# Tuning a helical minibinder against a bacterial nucleotidyl transferase domain

The starting design is an 81-residue minibinder that lays two helices against a bacterial polymerase nucleotidyl transferase domain-containing protein. Every structure here is modeled, so read each effect on binding as a prediction, not a measurement.

Target sequence: MPNIQLIIKAIRETLNPKKIILFGSYSRGEQKKDSDIDLAVIRKSPYKLGQRAKVSRYLINVGYDWEISPDIHIFSEKEFNNRLKNNSLFIREIMKGKTVYAV

Starting binder: MAEEEHKEPVDPPEEQLRLIEKHKEYKKLMKELNKLEKETEAALKNPGSSEEEIYKLLKELDDLADEVAKVKKEMKREARQ

Structure prediction before any mutation:
């Protein structure tokens, strides 16, 4: 498993998340060499512009090895729950993932 | 070319060229990212900056950071071939 704890720390320090879910190929152990690490970040507030740049800057500053890139999908709790109730295929895939951080 | 046991491959032009071009792209994008971050910070601190200007800068910042991450990932893949 790539250094997911450093990625989790970056997200915690920049986005104040309620929950982080690892999903996709890394959660199933089906990742290929060039697969991204898919992370759903659920927070109380909606996504705000500039937030992905803050995570990326944090990772750059701490010398993160970009051999495997995180693919970060940011949701508010309200947005996430609404799309879950509407049977979004993407949200259902996230729900199959593993919670790697929660408050 | 089975005869190239030395593997002139120490220097296959196409792979080396791709890595060199990716390094150039990464350096350019990092320079742009640093500049955009400074411009955005200045706009956020300036009471005279319009909400439209700040919105545009923050969106550009997210997009540029995404491009940097993509190019960095591609450089790592090219370097491991």
């Amino acid at each position: 498993m790539p250094n997911i704890q450093l990625i989790i720390k970056a997200i915690r320090e920049t986005l104040n998340p309620k929950k982080i879910i690892l999903f996709g190929s890394y959660s199933r152990g089906e990742q290929k060499k060039d697969s991204d690490i898919d992370l759903a970040v659920i927070r109380k507030s909606p996504y705000k512009l500039g937030q992905r740049a803050k995570v990326s800057r944090y990772l750059i500053n701490v010398g993160y090895d970009w051999e495997i890139s995180p693919d970060i999908h940011i949701f508010s709790e309200k947005e996430f729950n609404n799309r879950l109730k509407n049977n979004s295929l993407f949200i259902r895939e996230i729900m199959k993932g593993k919670t790697v951080y929660a408050v | 070319m089975a005869e190239e046991e030395h593997k002139e491959p120490v220097d296959p032009p196409e792979e080396q060229l791709r890595l060199i071009e990716k390094h150039k792209e990464y350096k350019k994008l990092m320079k742009e990212l640093n500049k955009l971050e400074k411009e955005t910070e200045a706009a956020l601190k300036n009471p005279g900056s319009s909400e439209e200007e700040i919105y545009k800068l923050l969106k550009e910042l997210d997009d540029l950071a995404d491009e940097v991450a993509k190019v960095k990932k591609e450089m790592k893949r090219e370097a491991r071939q």

Helix 3 of the binder makes most of the contacts. Its Tyr55, Leu58 and Lys59 gather around the target's Leu49. Its Asp62 hydrogen-bonds to the target's Tyr47 and to the backbone of Gly50, Arg52 and Ala53. Farther along, binder Ala69 and Lys72 rest on target Trp66, and a basic tail reaches toward the target's acidic loops. Helix 2 adds Asn34 and Glu37, which hold target Arg57, and Met30, which touches target Ile60.

All mutations are in the binder. Each mutant is built on and compared with the reference, the best design so far.

## Along helix 3

Changing aspartate 62 to tyrosine, valine 68 to leucine and lysine 73 to arginine is likely a setback. The model cannot place this mutant reliably. Val68 only grazed target Ile60, and arginine keeps the charge that Lys73 offered target Asp36. That makes the loss of Asp62's hydrogen bonds the main suspect, though the mutations are not separated.

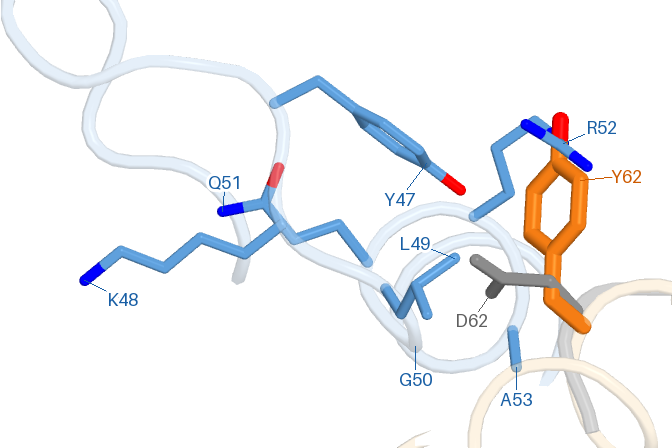
Aspartate 62 to tyrosine, overlaid on the reference pose near target Tyr47, Gly50 and Arg52, with the old side chain gray, the new one orange and target residues blue. Here and below, any dashes link polar atoms that lie close in one sampled model; the text counts only contacts that most of the models share.

With leucine 61 to isoleucine, aspartate 66 to asparagine and arginine 80 to glutamine, binding drops, per the model. No dependable pose emerges. Leu61 lay against target Ala53, while Asp66 and Arg80 formed salt bridges with target Arg52 and Glu67. Neutral amides cannot supply that charge pairing, which may account for the drop.

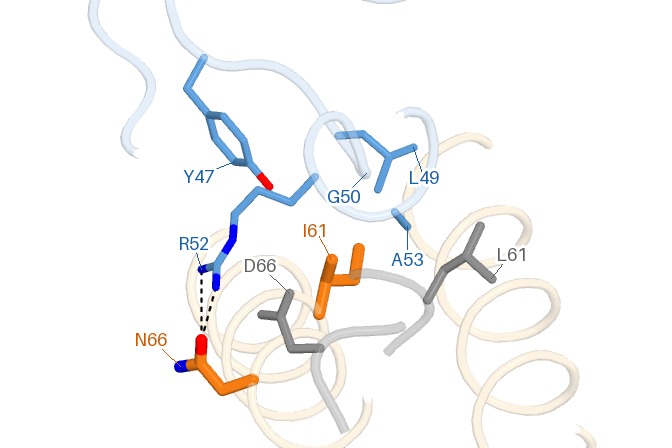
Aspartate 66 to asparagine and leucine 61 to isoleucine, beside target Arg52 and Ala53.

For leucine 44 to lysine with alanine 69 to valine, predicted affinity is much higher than the reference's. Valine keeps alanine's contact with target Trp66 and offers the ring more nonpolar surface, a plausible source of the gain. Position 44, on helix 2, had no steady contact and now puts a positive charge near target Lys54. Binder Lys73 also loses its hydrogen bond to the backbone of target Asp34. Neither shift explains a gain, but the mutations share the credit, and both enter the reference.

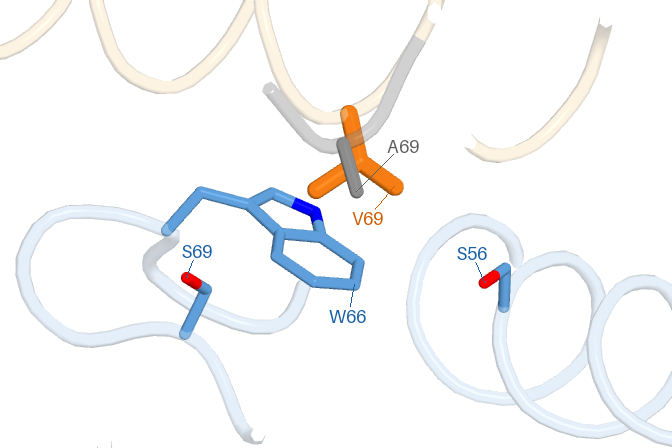
Alanine 69 to valine, with target Ser56, Trp66 and Ser69.

## Both helices against the target's helix

Tyrosine 26 to asparagine, aspartate 62 to asparagine and lysine 72 to glutamine together are likely a major setback. Position 26 loses its faint touch on target Ile60, while Gln72 stays on target Trp66 and adds a hydrogen bond to it. Asn62, despite its aspartate-like shape, loses the whole hydrogen-bond network and merely leans on target Ala53. A carboxylate suits the exposed backbone NH groups at the start of a helix, so the missing charge may matter here.

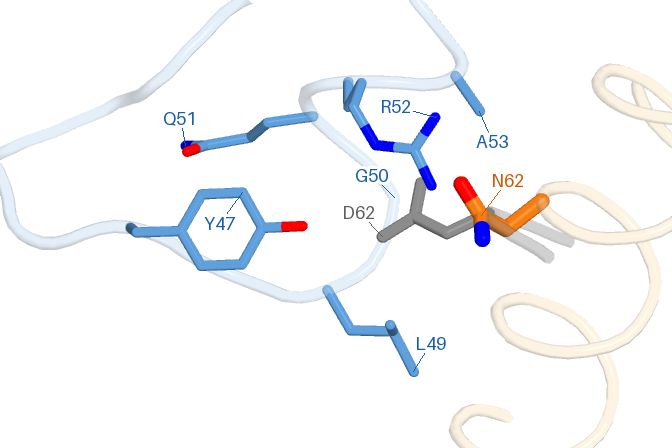
Aspartate 62 to asparagine, near target Tyr47, Gly50, Arg52 and Ala53.

With methionine 30 to isoleucine and leucine 61 to isoleucine, modeled binding falls. Ile30 still meets target Ile60, but Ile61 nearly loses target Ala53, and binder Leu58 slips off target Gly50. Isoleucine branches close to the backbone and may fit this spot less well than leucine.

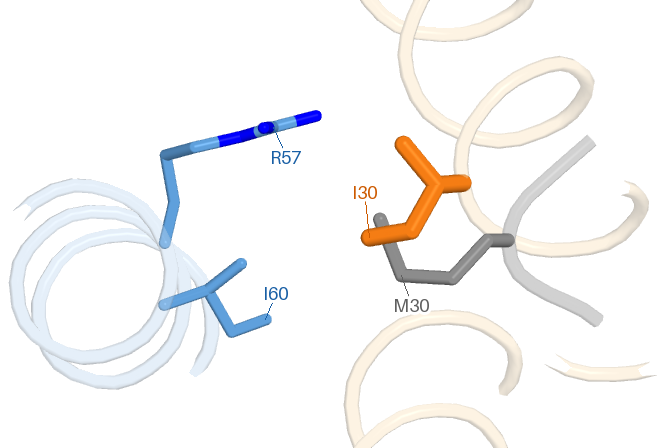
Methionine 30 to isoleucine, beside target Arg57 and Ile60.

For asparagine 34 to lysine, threonine 40 to valine and aspartate 62 to tyrosine, predicted affinity is much lower. The binder's placement becomes uncertain. Thr40 had no steady contact, but Asn34 hydrogen-bonded to target Arg57, which could repel a lysine. The Asp62 carboxylate is gone too.

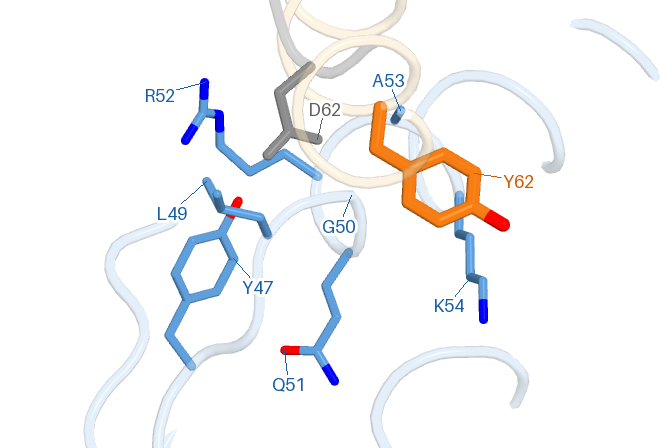
Aspartate 62 to tyrosine, overlaid on the reference pose near target Tyr47, Gly50 and Ala53.

Glutamate 37 to tryptophan with leucine 61 to valine is likely a large step back. Without a trustworthy pose, we can only reason from the old contacts. Tryptophan cannot replace Glu37's salt bridge to target Arg57, and valine has less reach toward target Ala53 than leucine.

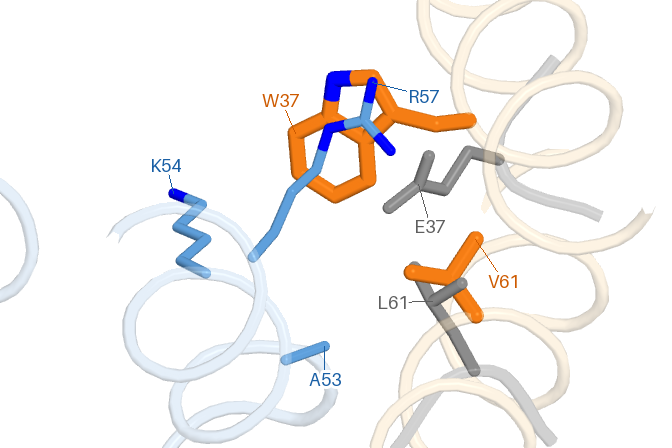
Glutamate 37 to tryptophan and leucine 61 to valine, with target Ala53, Lys54 and Arg57.

## The Trp66 loop and the Gly50 turn

With lysine 76 to alanine alone, binding rises sharply, per the model. Lys76 formed a salt bridge with target Asp65 and lay along Glu67. Alanine gives up the bridge and nestles against the target's Trp66 and Glu67, while binder Arg77 gains contact with Glu67 and a hydrogen bond to its backbone. The small side chain seems to let the helix settle against the loop, a fit apparently worth more than the ion pair. Ala76 joins the reference.

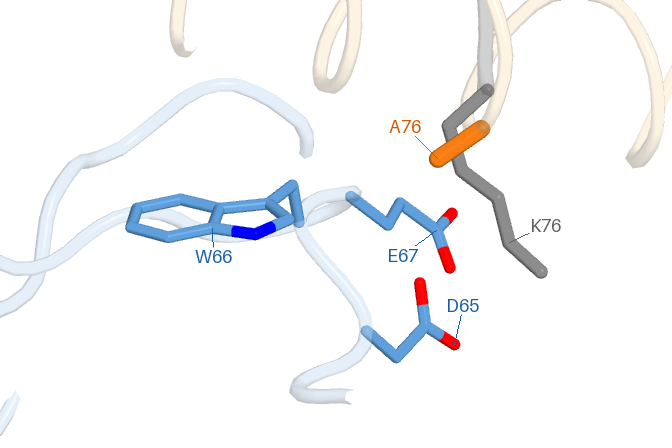
Lysine 76 to alanine, beside target Asp65, Trp66 and Glu67.

For aspartate 62 to tyrosine, lysine 72 to leucine and arginine 80 to histidine, predicted affinity is far below the reference's. The model finds no convincing arrangement. The mutations alter the side chain on target Trp66, remove the arginine paired with target Glu67 and replace the carboxylate at the target's Gly50 turn, so the cause is unclear.

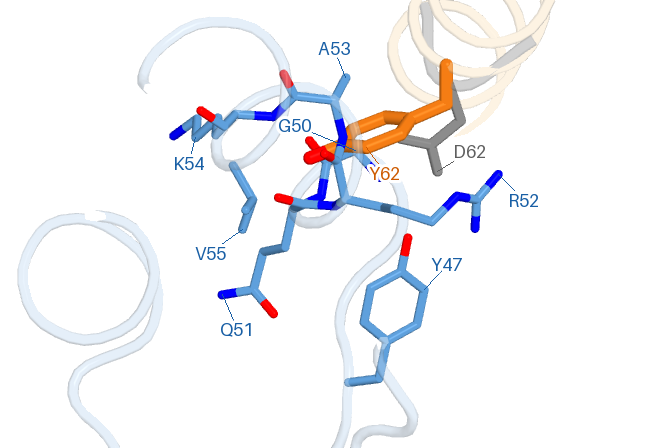
Aspartate 62 to tyrosine, overlaid on the reference pose near target Tyr47, Gly50 and Arg52.

Aspartate 62 to tyrosine by itself is likely a severe setback. This one mutation is enough to leave the pose unresolved, and it could explain the earlier mutants that carry it. A bulky, neutral ring seems a poor substitute for a compact carboxylate bonded to the target's Tyr47 and the backbone of Gly50 and Ala53.

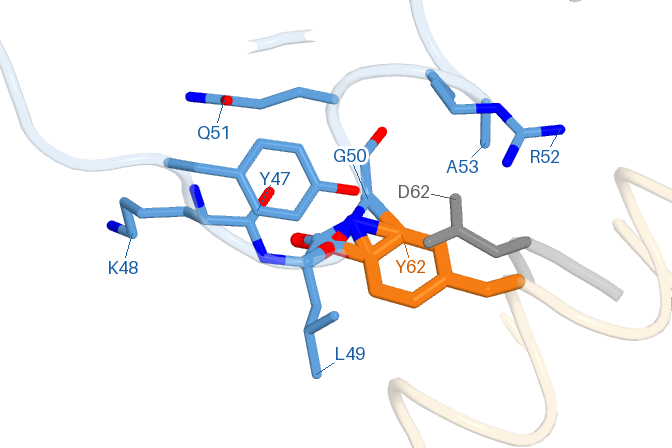
Aspartate 62 to tyrosine, with target Tyr47, Gly50, Arg52 and Ala53.

## The Ile60 patch and its surroundings

With tyrosine 55 to phenylalanine, alanine 65 to methionine and arginine 80 to histidine, modeled binding rises. Phe55 stays on target Leu49. Where alanine reached only target Ala53, Met65 stretches across Ala53, Ser56, Arg57 and Ile60. His80 trades the salt bridge with target Glu67 for a hydrogen bond to target Asp65 and touches both residues.

Meanwhile, binder Met30 and Leu61 ease away from the target, and Asp62 is left with only light contact. Methionine's broad coverage is an appealing explanation for the gain, but it is not isolated. All three mutations carry forward.

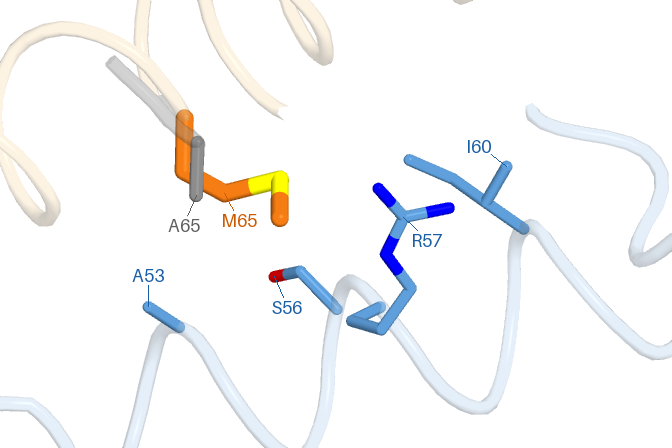
Alanine 65 to methionine, with target Ala53, Ser56, Arg57 and Ile60.

For lysine 72 to leucine with lysine 73 to arginine, predicted affinity is similar to the reference's. Leu72 keeps target Trp66 and adds Ile60, while Arg73 preserves the salt bridge to target Asp36. Both seem able to do the old jobs, but the extra contact brings no clear gain, and neither is kept.

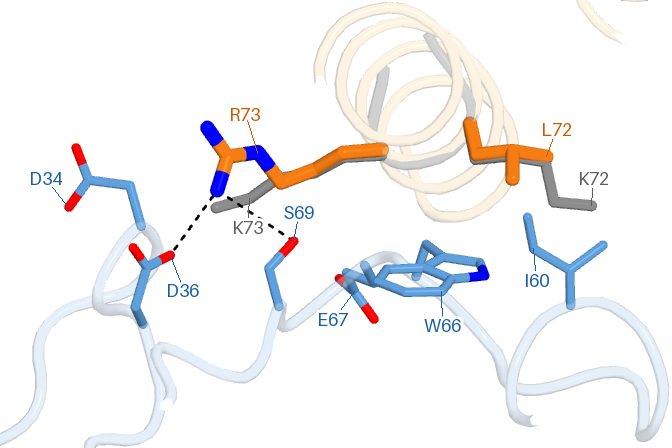
Lysine 72 to leucine and lysine 73 to arginine, near target Asp36, Ile60 and Trp66.

Asparagine 34 to phenylalanine, aspartate 62 to tyrosine and lysine 73 to arginine are likely a major setback. The mutant has no reliable placement. Arg73 was just tolerated alongside Leu72, so suspicion falls on the two rings, one of which removes the hydrogen bond to target Arg57.

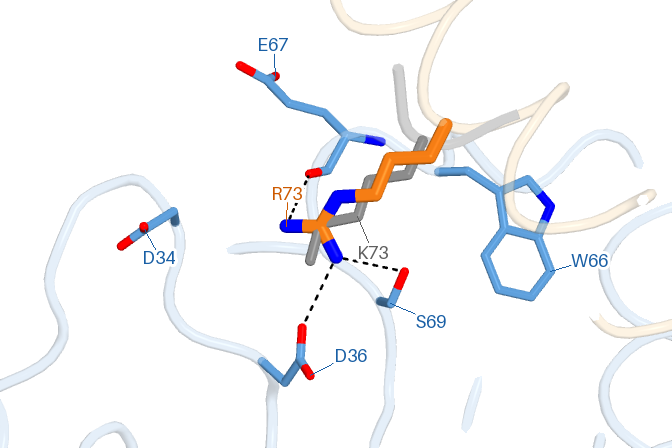
Lysine 73 to arginine, near target Asp34, Asp36 and Ser69.

With aspartate 62 to tyrosine alone on this reference, binding drops, per the model. Asp62 brushed the target's Tyr47, Leu49, Gly50 and Ala53, whereas tyrosine only skims Arg52. The penalty is milder than for the same lone mutation earlier, perhaps because this reference leans less on position 62.

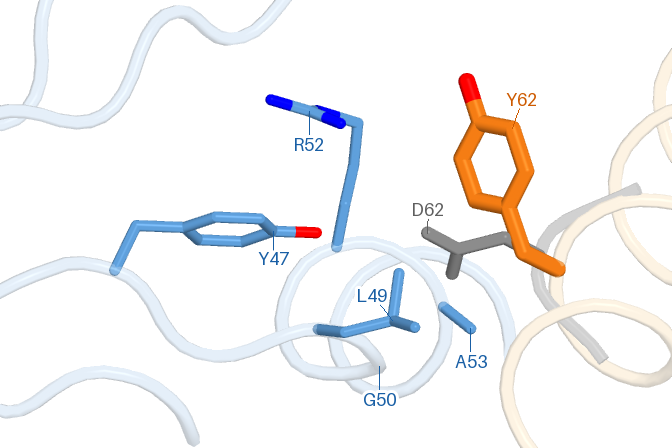
Aspartate 62 to tyrosine, beside target Tyr47, Leu49, Arg52 and Ala53.

For aspartate 62 to tyrosine, methionine 65 to isoleucine and lysine 72 to leucine, predicted affinity is much lower. The pose is too uncertain to read. Tyr62 is already a liability, and the shorter, branched Ile65 may add to it by covering less of the target between Ala53 and Ile60.

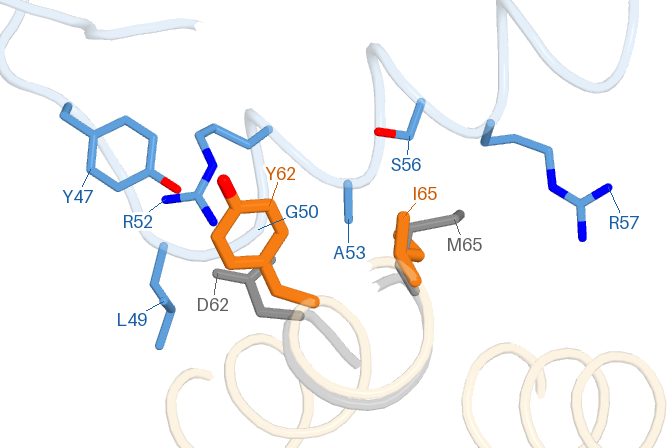
Methionine 65 to isoleucine and aspartate 62 to tyrosine, overlaid on the reference pose near target Gly50, Ala53 and Arg57.

## The Leu49 and Arg57 edges

Methionine 30 to phenylalanine, phenylalanine 55 to lysine and aspartate 62 to leucine are likely a large step back. The model cannot settle on a pose. Met30 only grazed target Arg57 and Ile60. More plausibly, the cost comes from swapping the ring on target Leu49 for a charged side chain, or from putting a nonpolar one beside the target's Gly50 turn.

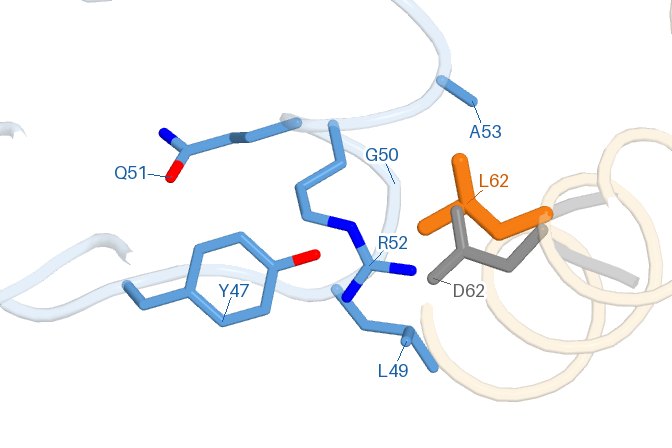
Aspartate 62 to leucine, overlaid on the reference pose near target Tyr47, Gly50 and Ala53.

With leucine 33 to phenylalanine, methionine 65 to proline and arginine 77 to lysine, modeled binding falls steeply. Phe33 turns a faint touch into firm contact with target Ala53 and Arg57, and some older contacts return. But Pro65 no longer reaches target Arg57 or Ile60, and proline tends to disrupt a helix. Lys77 also loses arginine's hydrogen bonds to the backbone of target Lys33 and Glu67. These losses appear to outweigh the gains.

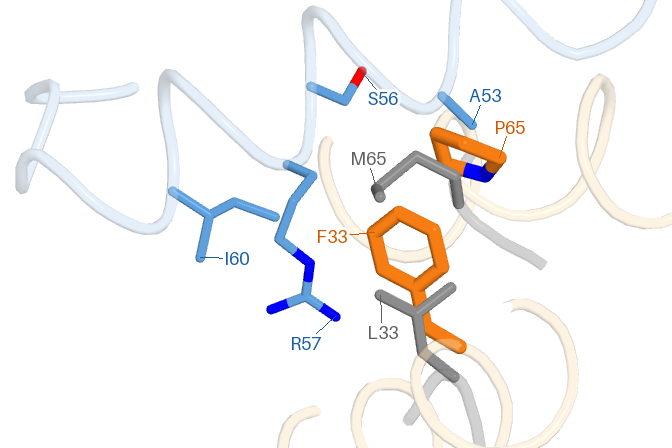
Methionine 65 to proline and leucine 33 to phenylalanine, with target Ala53, Ser56, Arg57 and Ile60.

For glutamate 39 to lysine, predicted affinity is about the same. Neither side chain makes steady contact from this spot on helix 2, which fits the indifference to a charge reversal. The mutation is not kept.

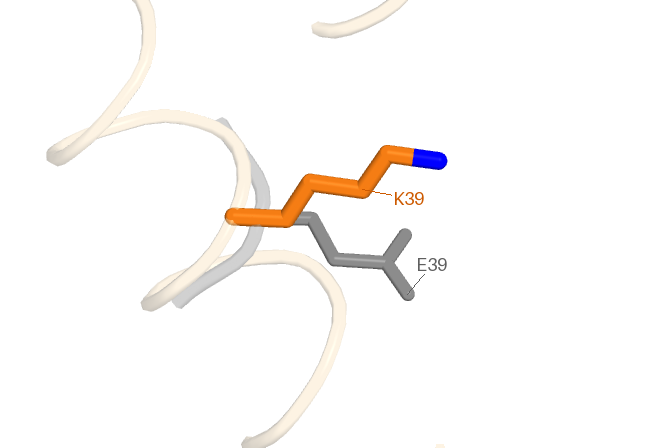
Glutamate 39 to lysine, with no target residue close enough to draw.

## What this target wants

The best design carries Lys44, Phe55, Met65, Val69, Ala76 and His80. It is predicted to bind far better than the start, with a confidently modeled interface.

Final binder: MAEEEHKEPVDPPEEQLRLIEKHKEYKKLMKELNKLEKETEAAKKNPGSSEEEIFKLLKELDDLMDEVVKVKKEMAREAHQ

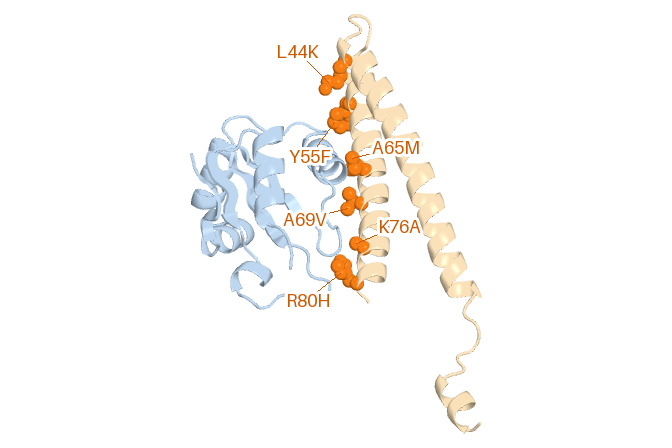
The final complex, with the target pale blue, the binder pale orange and side chains that differ from the start as orange spheres.

The predictions favor a close, largely nonpolar fit along the binder's helix 3. That means Phe55 and Leu58 on target Leu49, a long, flexible Met65 spanning target Ala53 to Ile60, and Val69 on target Trp66. Position 72 also covers that ring and appears to accept lysine or leucine. Among the gains, only the small alanine at 76 is demonstrated by a lone mutation.

Around this core, the models favor matched polar partners. Binder Asn34 and Glu37 hold target Arg57, and a positive residue at 73 pairs with target Asp36. Binder Arg77 bonds to the target's loop backbone, and His80 to target Asp65.

They also favor keeping aspartate at 62, even where its contacts are light, and tyrosine there is the clearest thing to avoid. On evidence from combined mutations only, they argue against branched replacements for Leu61, proline or isoleucine at 65, lysine at 55, and losing the binder's polar partners for target Arg57.